# Nanobody substitutions at a helical site on a Microbacterium NIPSNAP family protein

The helical site on this Microbacterium NIPSNAP family protein posed a mixed chemical problem. Nonpolar side chains lay among acidic ones, so a binder had to cover a greasy surface while leaving nearby charges paired or exposed to water. All structures and effects below were computed rather than measured, with each outcome resting on a score for the predicted interface.

Target sequence: MITIHLRYRIDVAAIDSFVEYAERWMKIIPRFGGTHHGYFLPAEGDSDEAFALFSFPSLAEYERYREASLVDPDSVEAYELAQRTRCIVRYERRIQRPLLPRP

Starting nanobody (VHH) sequence: QVQLVESGGGLVQSGDSLRLSCTASGRTSGIIKVGWYRQAPGKRRELVADILHGTRISYADSVKGRFTISRDNTKDTVYLQMNSLKPEDTAVYYCNAFRDDDWMFYWGKGTQVTVSS

Modelled complex:
């Protein structure tokens, strides 16, 4: 199990476009066998900082998702939305092992 | 930073052939996917054919056996040979590239293909 951490610097003027981008990915990731843990929007602190977390069973499955998303119509539209609106100024991506509380 | 220019579209009759060309210019290093999409009026844009990592070729089911994607390794050019054209192939055809090092899709302006019965 691996978790992908995304830290975004967003264009605050395009926050509605970023929210649409996020909603699309929260639906897309599960279709590829991932688990989406949500997006975390600005509340207090930096007004242009957001985070997202999602997990895949392995690095191999994550890489298969990345390649498949290049031809998946919903994924291509989501990539285009971010490009067209410029809602994401930059991002950082890290891959970590999750240590989660027991149920 | 990548420009894509299509050519070769036009009006043809059912059963005819056309060859589309797309030439890439600008910062073309790092392109790992090139191909063709099409969009008919009132329909979602759909993948027609692509080349991934220079060697993996994929086709839409509706064009298999009739269309062939190829590239000229020396000219940054990708081709779509369209044989046995049908009225259902009528659409604007867009060249598309994906560049891995900036994670961006690039699109041409499109070329109209019209197939009359």
């Amino acid at each position: 199990m691996i978790t992908i951490h995304l830290r975004y610097r967003i264009d605050v003027a395009a926050i509605d476009s970023f929210v649409e981008y996020a909603e699309r990915w929260m639906k897309i990731i599960p279709r590829f066998g991932g688990t989406h843990h949500g997006y975390f929007l600005p509340a207090e602190g930096d007004s242009d900082e957001a985070f997202a977390l999602f997990s895949f069973p392995s690095l191999a499955e994550y890489e298969r998702y990345r390649e498949a998303s290049l031809v998946d119509p919903d994924s291509v539209e989501a990539y285009e939305l971010a490009q067209r609106t410029r809602c994401i100024v930059r991002y950082e991506r890290r891959i970590q092992r999750p240590l989660l509380p027991r149920p | 930073q990548v420009q894509l220019v299509e050519s070769g579209g036009g009006l043809v009759q059912s059963g005819d052939s056309l060859r589309l060309s797309c030439t890439a210019s600008g910062r073309t290093s790092g392109i790992i996917k090139v191909g063709w999409y099409r969009q008919a009026p009132g329909k979602r844009r759909e993948l027609v054919a692509d080349i991934l990592h220079g060697t993996r070729i994929s086709y839409a089911d509706s064009v298999k056996g009739r269309f062939t994607i190829s590239r000229d390794n020396t000219k940054d050019t990708v081709y779509l040979q369209m044989n046995s054209l049908k009225p259902e192939d009528t659409a604007v055809y867009y060249c598309n590239a994906f560049r891995d090092d900036d994670w961006m899709f690039y699109w041409g302006k499109g070329t109209q293909v019209t197939v009359s019965s």

Numbering ran sequentially along each chain, without an antibody scheme. Initially, the binder's CDR3 loop laid Phe98, Trp103 and Phe105 over a patch formed by target Leu70, Val76 and Tyr79. His53 and Arg56 in CDR2 engaged target Glu67, while framework Arg44 and Arg45 supplied salt bridges to target Asp74, Glu77 and Glu80.

Trial 1. H53W, R56T and F105Y made the modelled interaction far weaker than in the starting design. Binder His53 had hydrogen-bonded to target Glu67, Arg56 had formed a salt bridge with it, and Phe105 had covered the nonpolar patch. The variant could not be placed reliably, but removing both partners of the acid was a plausible cost.

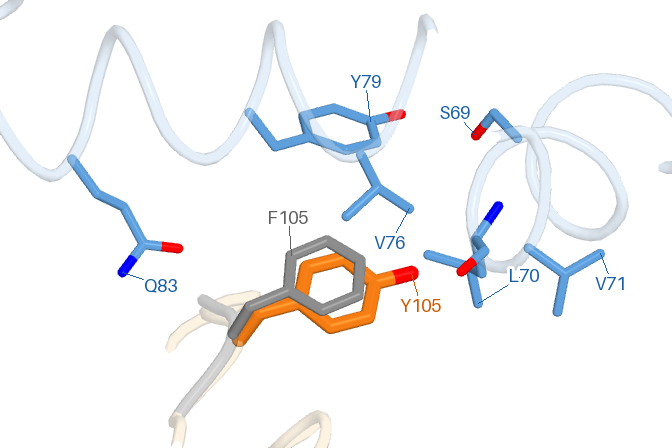
F105Y is overlaid on the earlier pose, with the old side chain gray, the new one orange and target residues, including Leu70, Val76 and Tyr79, blue. The close-ups each come from a single predicted structure, whose polar contacts are dashed; the text follows the consensus of the predictions, so the two can differ.

Trial 2. F98V with F105Y gave a predicted loss. Binder Val98 still touched target Leu70, and Tyr105 kept the ring's packing while hydrogen-bonding to the backbone of target Ser69 and Leu70. However, hydrogen bonds from its own backbone to target Gln83 and from binder Trp107 to target Glu80 disappeared, perhaps outweighing the new contacts.

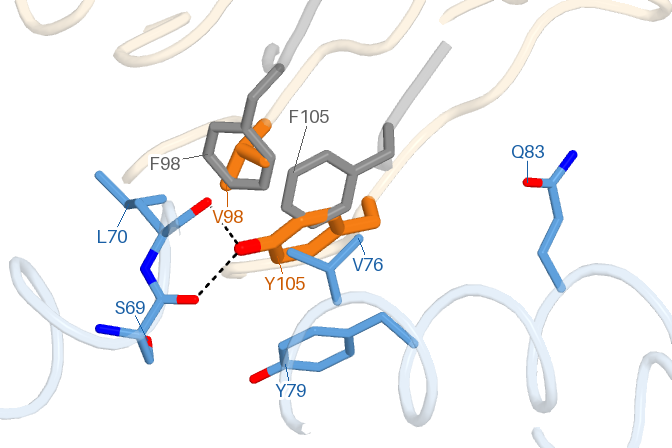
F98V and F105Y are shown with target Ser69, Leu70, Val76, Tyr79 and Gln83.

Trial 3. The I32S and R56Q variant was inferior by the score. Binder Ile32, in CDR1, had only grazed target Leu70, whereas Arg56 had paired with target Glu67. Neutral glutamine could not supply that charge, a possible explanation that remained unchecked without a dependable pose.

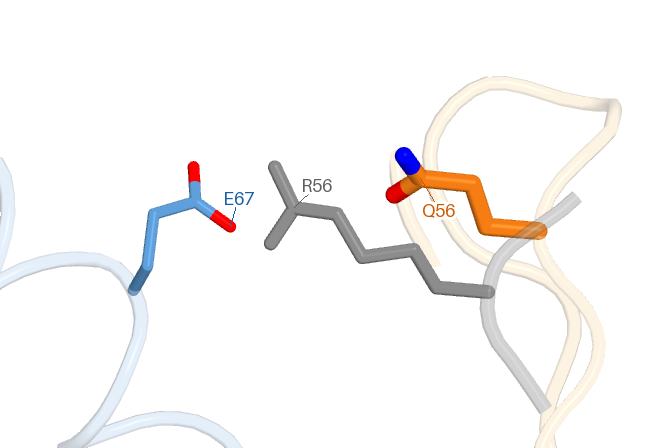
R56Q is shown with target Glu67.

Trial 4. L52I and F105I weakened the modelled interaction. Binder Leu52 had made only marginal contact, but Phe105 had rested against target Leu70, Val76 and Tyr79. The new arrangement was uncertain; a shorter, branched isoleucine may have spanned that patch less well than a flat ring.

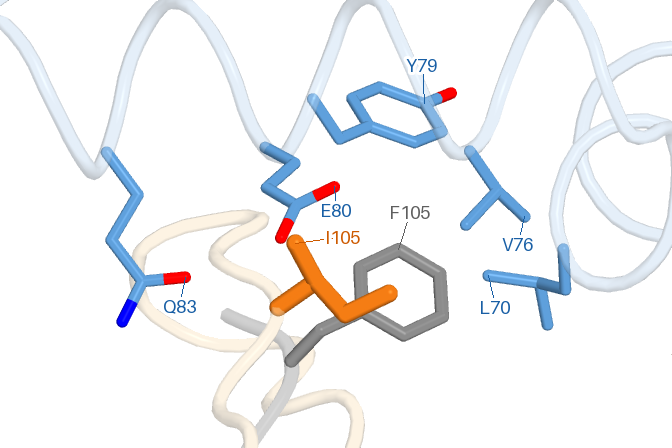
F105I appears beside target Leu70, Val76 and Tyr79.

Trial 5. A predicted loss followed K33L and R56K. Binder Lys33, in CDR1, had lain against target Leu70 and Val71, and Arg56 had bridged to target Glu67. Leucine offered nonpolar surface and lysine preserved the charge, so neither the chemistry nor the unresolved pose explained the result.

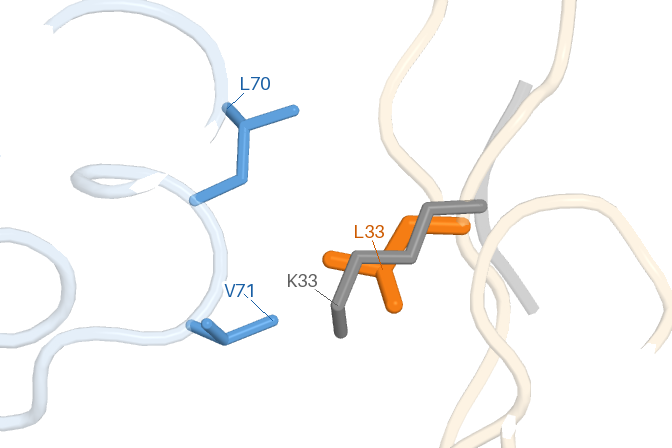
K33L is drawn with target Leu70 and Val71.

Trial 6. H53R, R56K and M104F strengthened the modelled interaction, and all three entered the running best. Binder Arg53 replaced histidine's hydrogen bond to target Glu67 with a salt bridge, while Lys56 held no steady contact. Binder Phe104 leaned on target Gln83, as methionine had. Position 53 may have presented a positive charge to the acid more favorably than position 56, although no substitution was isolated.

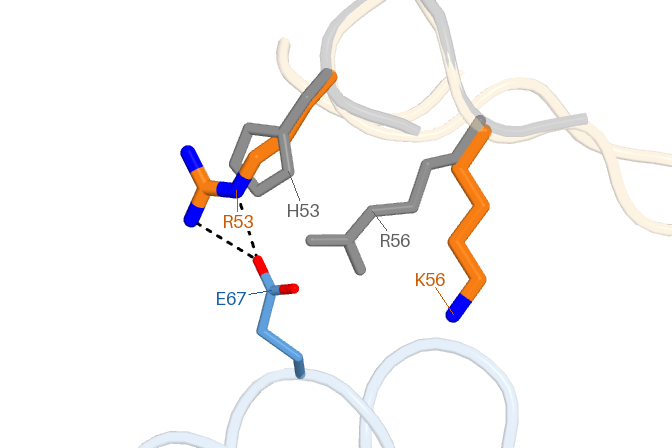
H53R and R56K are shown with target Glu67.

Trial 7. R53V, F98W and F105Y produced a large predicted loss. Binder Arg53 had paired with target Glu67, and both phenylalanines had contacted target Leu70. No trustworthy pose emerged, but valine could not form the salt bridge, and the larger rings may have crowded the patch.

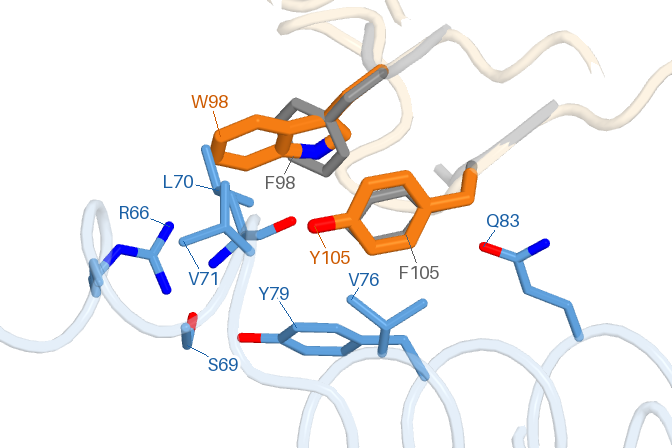
F98W and F105Y are overlaid on the earlier pose near target Leu70, Val76 and Tyr79.

Trial 8. With W103Y and F105Y, the design was inferior by the score. Binder Trp103 had spread across target Arg66, Leu70 and Tyr79, whereas Tyr103 packed against and hydrogen-bonded to Tyr79 alone. Binder Tyr105 exchanged packing on target Leu70 for a hydrogen bond to its backbone. The added polar bonds apparently did not repay the reduced coverage.

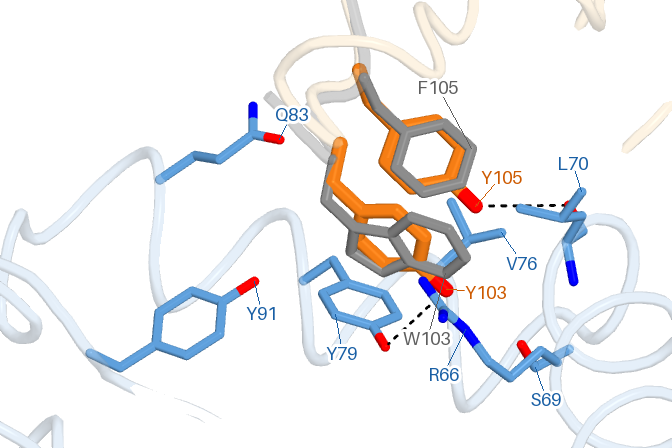
W103Y and F105Y appear with target Arg66, Leu70, Val76 and Tyr79.

Trial 9. The modelled interaction became much weaker with L52D and W103L. Binder Leu52 had brushed target Glu67 and Leu70, and Trp103 had covered target Arg66, Leu70 and Tyr79. Although the variant's placement was unreliable, aspartate could have repelled the nearby acid, and leucine lacked the breadth of tryptophan's ring system.

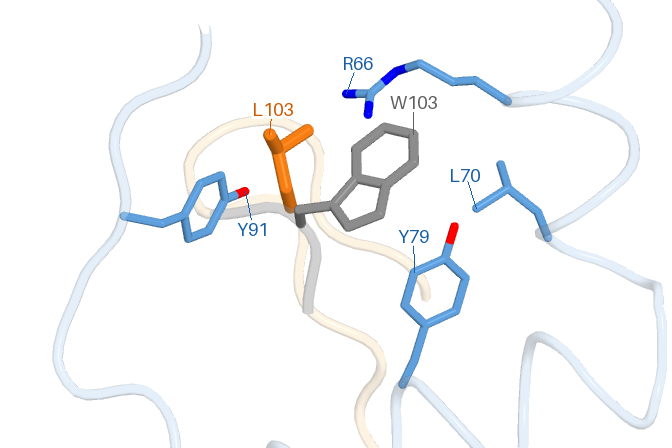
W103L is overlaid on the earlier pose beside target Arg66, Leu70 and Tyr79.

Trial 10. F104E and F105V were far inferior by the score. The binder's adjacent rings had rested on target Gln83 and the nonpolar patch, respectively, and no credible pose was found without them. Valine probably covered too little surface, while glutamate brought negative charge toward an already acidic site.

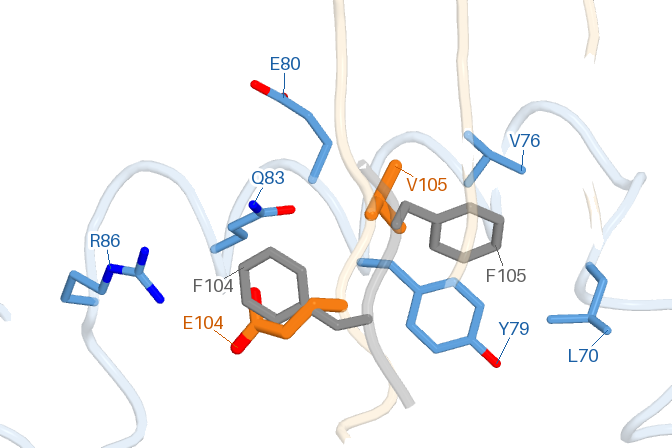
F104E and F105V are drawn with target Leu70, Val76, Tyr79, Glu80 and Gln83.

Trial 11. F104Y with F105H led to a large predicted loss. Both binder positions stayed aromatic, but whether they still reached target Gln83 and the nonpolar patch could not be established. The result suggested that a ring alone was insufficient, perhaps because polar groups are costly to bury without partners.

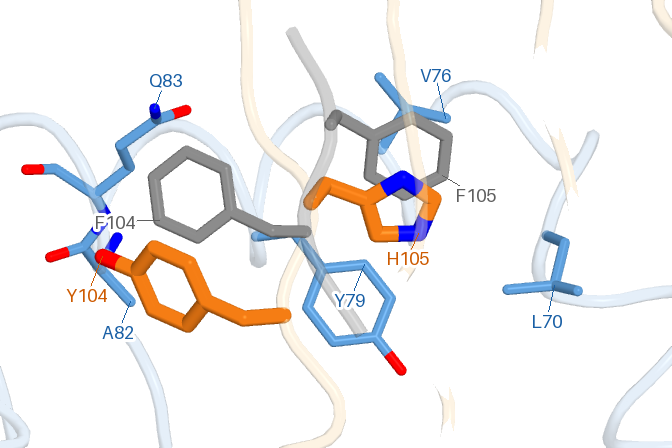
F104Y and F105H are shown near target Leu70, Val76, Tyr79 and Gln83.

Trial 12. L52I and R53N left the modelled interaction weaker. Binder Asn53 scarcely reached target Glu67, ending the salt bridge made by arginine. Binder Ile52 now packed against that glutamate and Lys56 paired with its charge. This incomplete compensation was consistent with arginine at position 53 being the more effective partner.

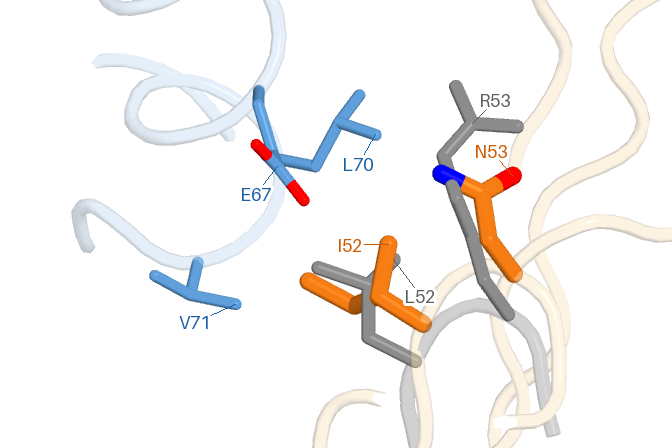
L52I and R53N appear with target Glu67, Leu70 and Val71.

Trial 13. Combining F104L and F105Y gave a design far inferior by the score. The binder's phenylalanines had met target Gln83 and the nonpolar patch, but their replacements could not be positioned with confidence. Loss of one ring, an awkwardly buried hydroxyl on the other, or both may have been responsible.

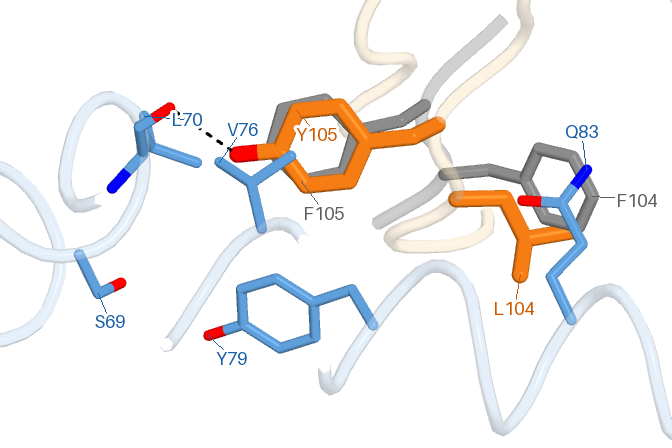
F104L and F105Y are drawn beside target Leu70, Val76, Tyr79 and Gln83.

Trial 14. K33Q and D100K yielded a predicted gain and were carried forward. Binder Gln33 touched target Leu70 and Val71 more lightly than lysine had, and CDR3 position 100 had no stable contact before or after. Elsewhere, binder Leu47, Asp50 and Leu52 gained packing on target Pro73, Val71 and Glu67, respectively. Closer seating may have helped, as may a more positive net charge facing the acidic site.

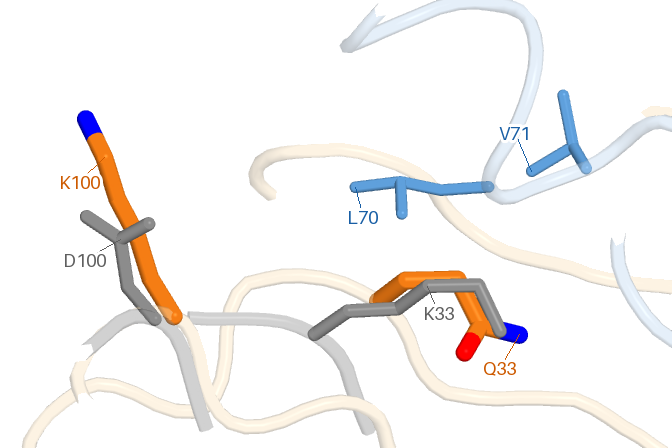
K33Q and D100K are shown with target Leu70 and Val71.

Trial 15. The Q33L and N96I variant was superior by the score and became the running best. Binder Leu33, like glutamine, only skimmed target Leu70 and Val71, and Ile96 in CDR3 lost asparagine's faint contact with target Val76. Framework Tyr37 now packed on that valine, and binder Arg45 took over the salt bridge to target Glu77 from Arg44. The substituted residues' own contacts did not explain the gain, suggesting an indirect effect.

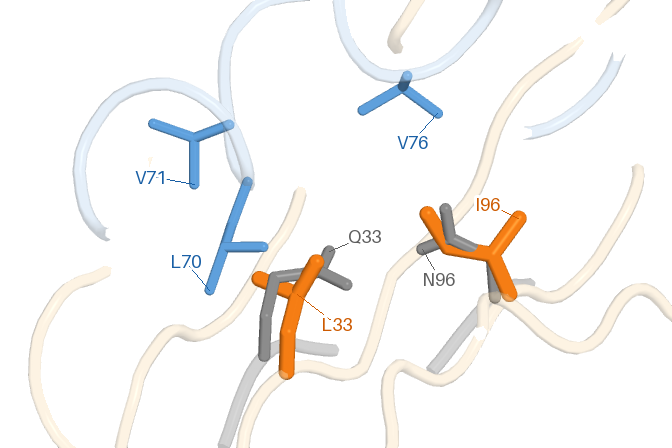
Q33L and N96I appear with target Leu70, Val71 and Val76.

Trial 16. L33Q, K56R and S58N greatly weakened the modelled interaction. In a shifted pose, binder Gln33 pressed on target Leu70 and Arg56 gained a salt bridge to target Glu67, while position 58 stayed out of contact. Binder Asp50 and Leu52 both left target Val71, and target Glu77 switched back to binder Arg44. The added contacts may have come at the expense of overall fit.

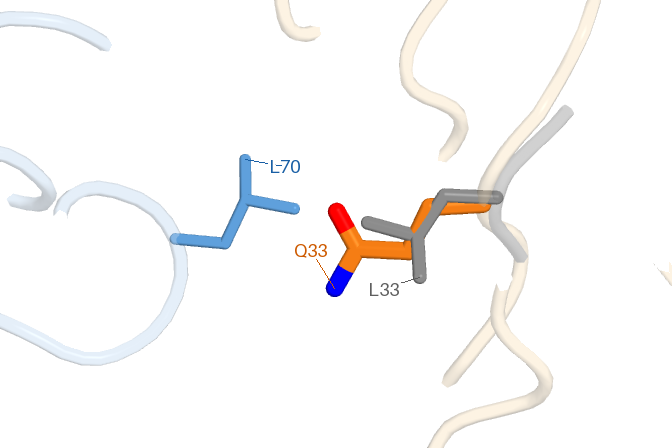
L33Q is shown beside target Leu70, with the old binder laid onto the new pose.

Trial 17. A large predicted loss accompanied L33Q and D101E. Binder Leu33 had made only glancing contact and Asp101 none that persisted, and the variant's pose was uncertain, so contacts offered no explanation. Glutamine at position 33 had been acceptable in trial 14, so its effect may have depended on other binder residues, such as that at position 96.

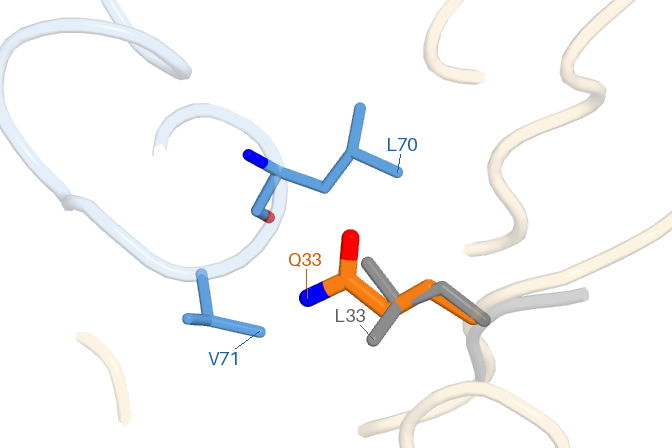
L33Q is overlaid on the earlier pose near target Leu70 and Val71.

Trial 18. S58N with I96N proved inferior by the score. Neither binder position held a steady target contact before or after. Binder Leu33 settled against target Leu70 and Val71, but Tyr37 left target Val76, Asp50 left target Val71, and target Glu77 returned to binder Arg44. This partly reversed trial 15, supporting an indirect role for binder Ile96 without isolating it.

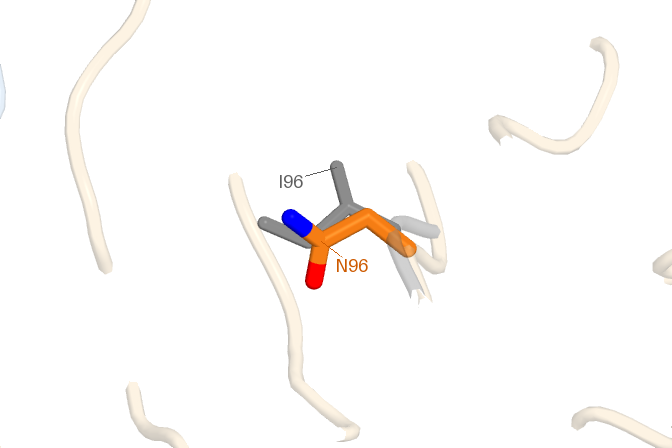
I96N is shown with no target residue close enough to be drawn.

Trial 19. R53H, F104N and F105L made the modelled interaction far weaker. Binder His53 offered target Glu67 a hydrogen bond in place of a salt bridge, and Asn104 lost contact with target Gln83. Binder Leu105 retained only target Tyr79, giving up Leu70, Val76 and the backbone hydrogen bond to Gln83. Poorer charge pairing and reduced packing probably both contributed.

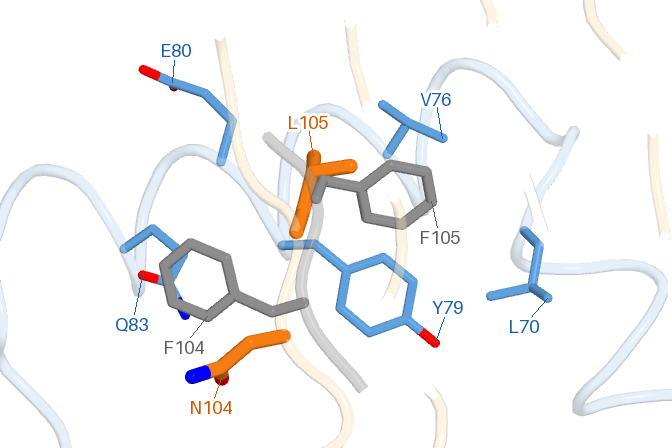
F104N and F105L are drawn with target Leu70, Val76, Tyr79 and Gln83.

The best design overall came from trial 15. It carried K33L, H53R, R56K, N96I, D100K and M104F, was far superior to the start by the score, and had a confidently predicted interface.

Final nanobody sequence: QVQLVESGGGLVQSGDSLRLSCTASGRTSGIILVGWYRQAPGKRRELVADILRGTKISYADSVKGRFTISRDNTKDTVYLQMNSLKPEDTAVYYCIAFRKDDWFFYWGKGTQVTVSS

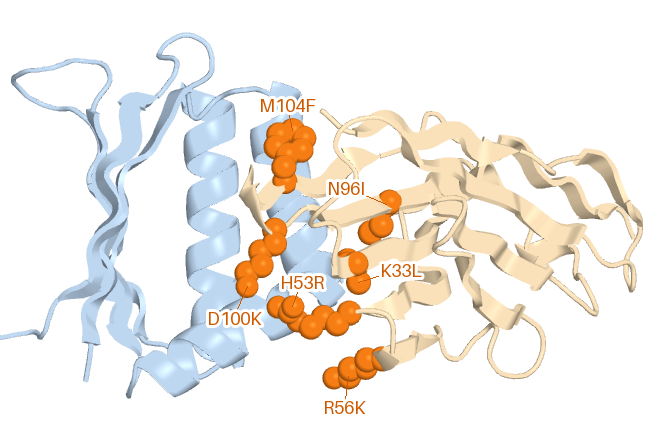
The whole final complex is shown with the target pale blue, the binder pale orange and side chains that differ from the start as orange spheres.

The predictions favored an aromatic CDR3 center flanked by positive charges. Binder Phe98, Trp103 and Phe105 covered the patch of target Leu70, Val76 and Tyr79, with Phe104 on target Gln83. At one edge, binder Arg53 paired with target Glu67; at the other, Arg44 met target Asp74 and Arg45 met target Glu77 and Glu80. Binder Tyr37, Leu47, Asp50, Leu52 and Trp107 completed the packing, although the framework contacts were never tested by substitution. Nonpolar Leu33 and Ile96 together, along with Lys100, were favored in the binder despite little direct contact.

The predictions disfavored smaller or more polar side chains at binder positions 103 to 105, removal of arginine from position 53, and new acids near the site. Every variant that replaced binder Phe105 lost ground, even when tyrosine added hydrogen bonds. Because substitutions always came in groups, these preferences remained inferences, but together they pointed to broad nonpolar rings over the patch and arginines opposite the target's acids.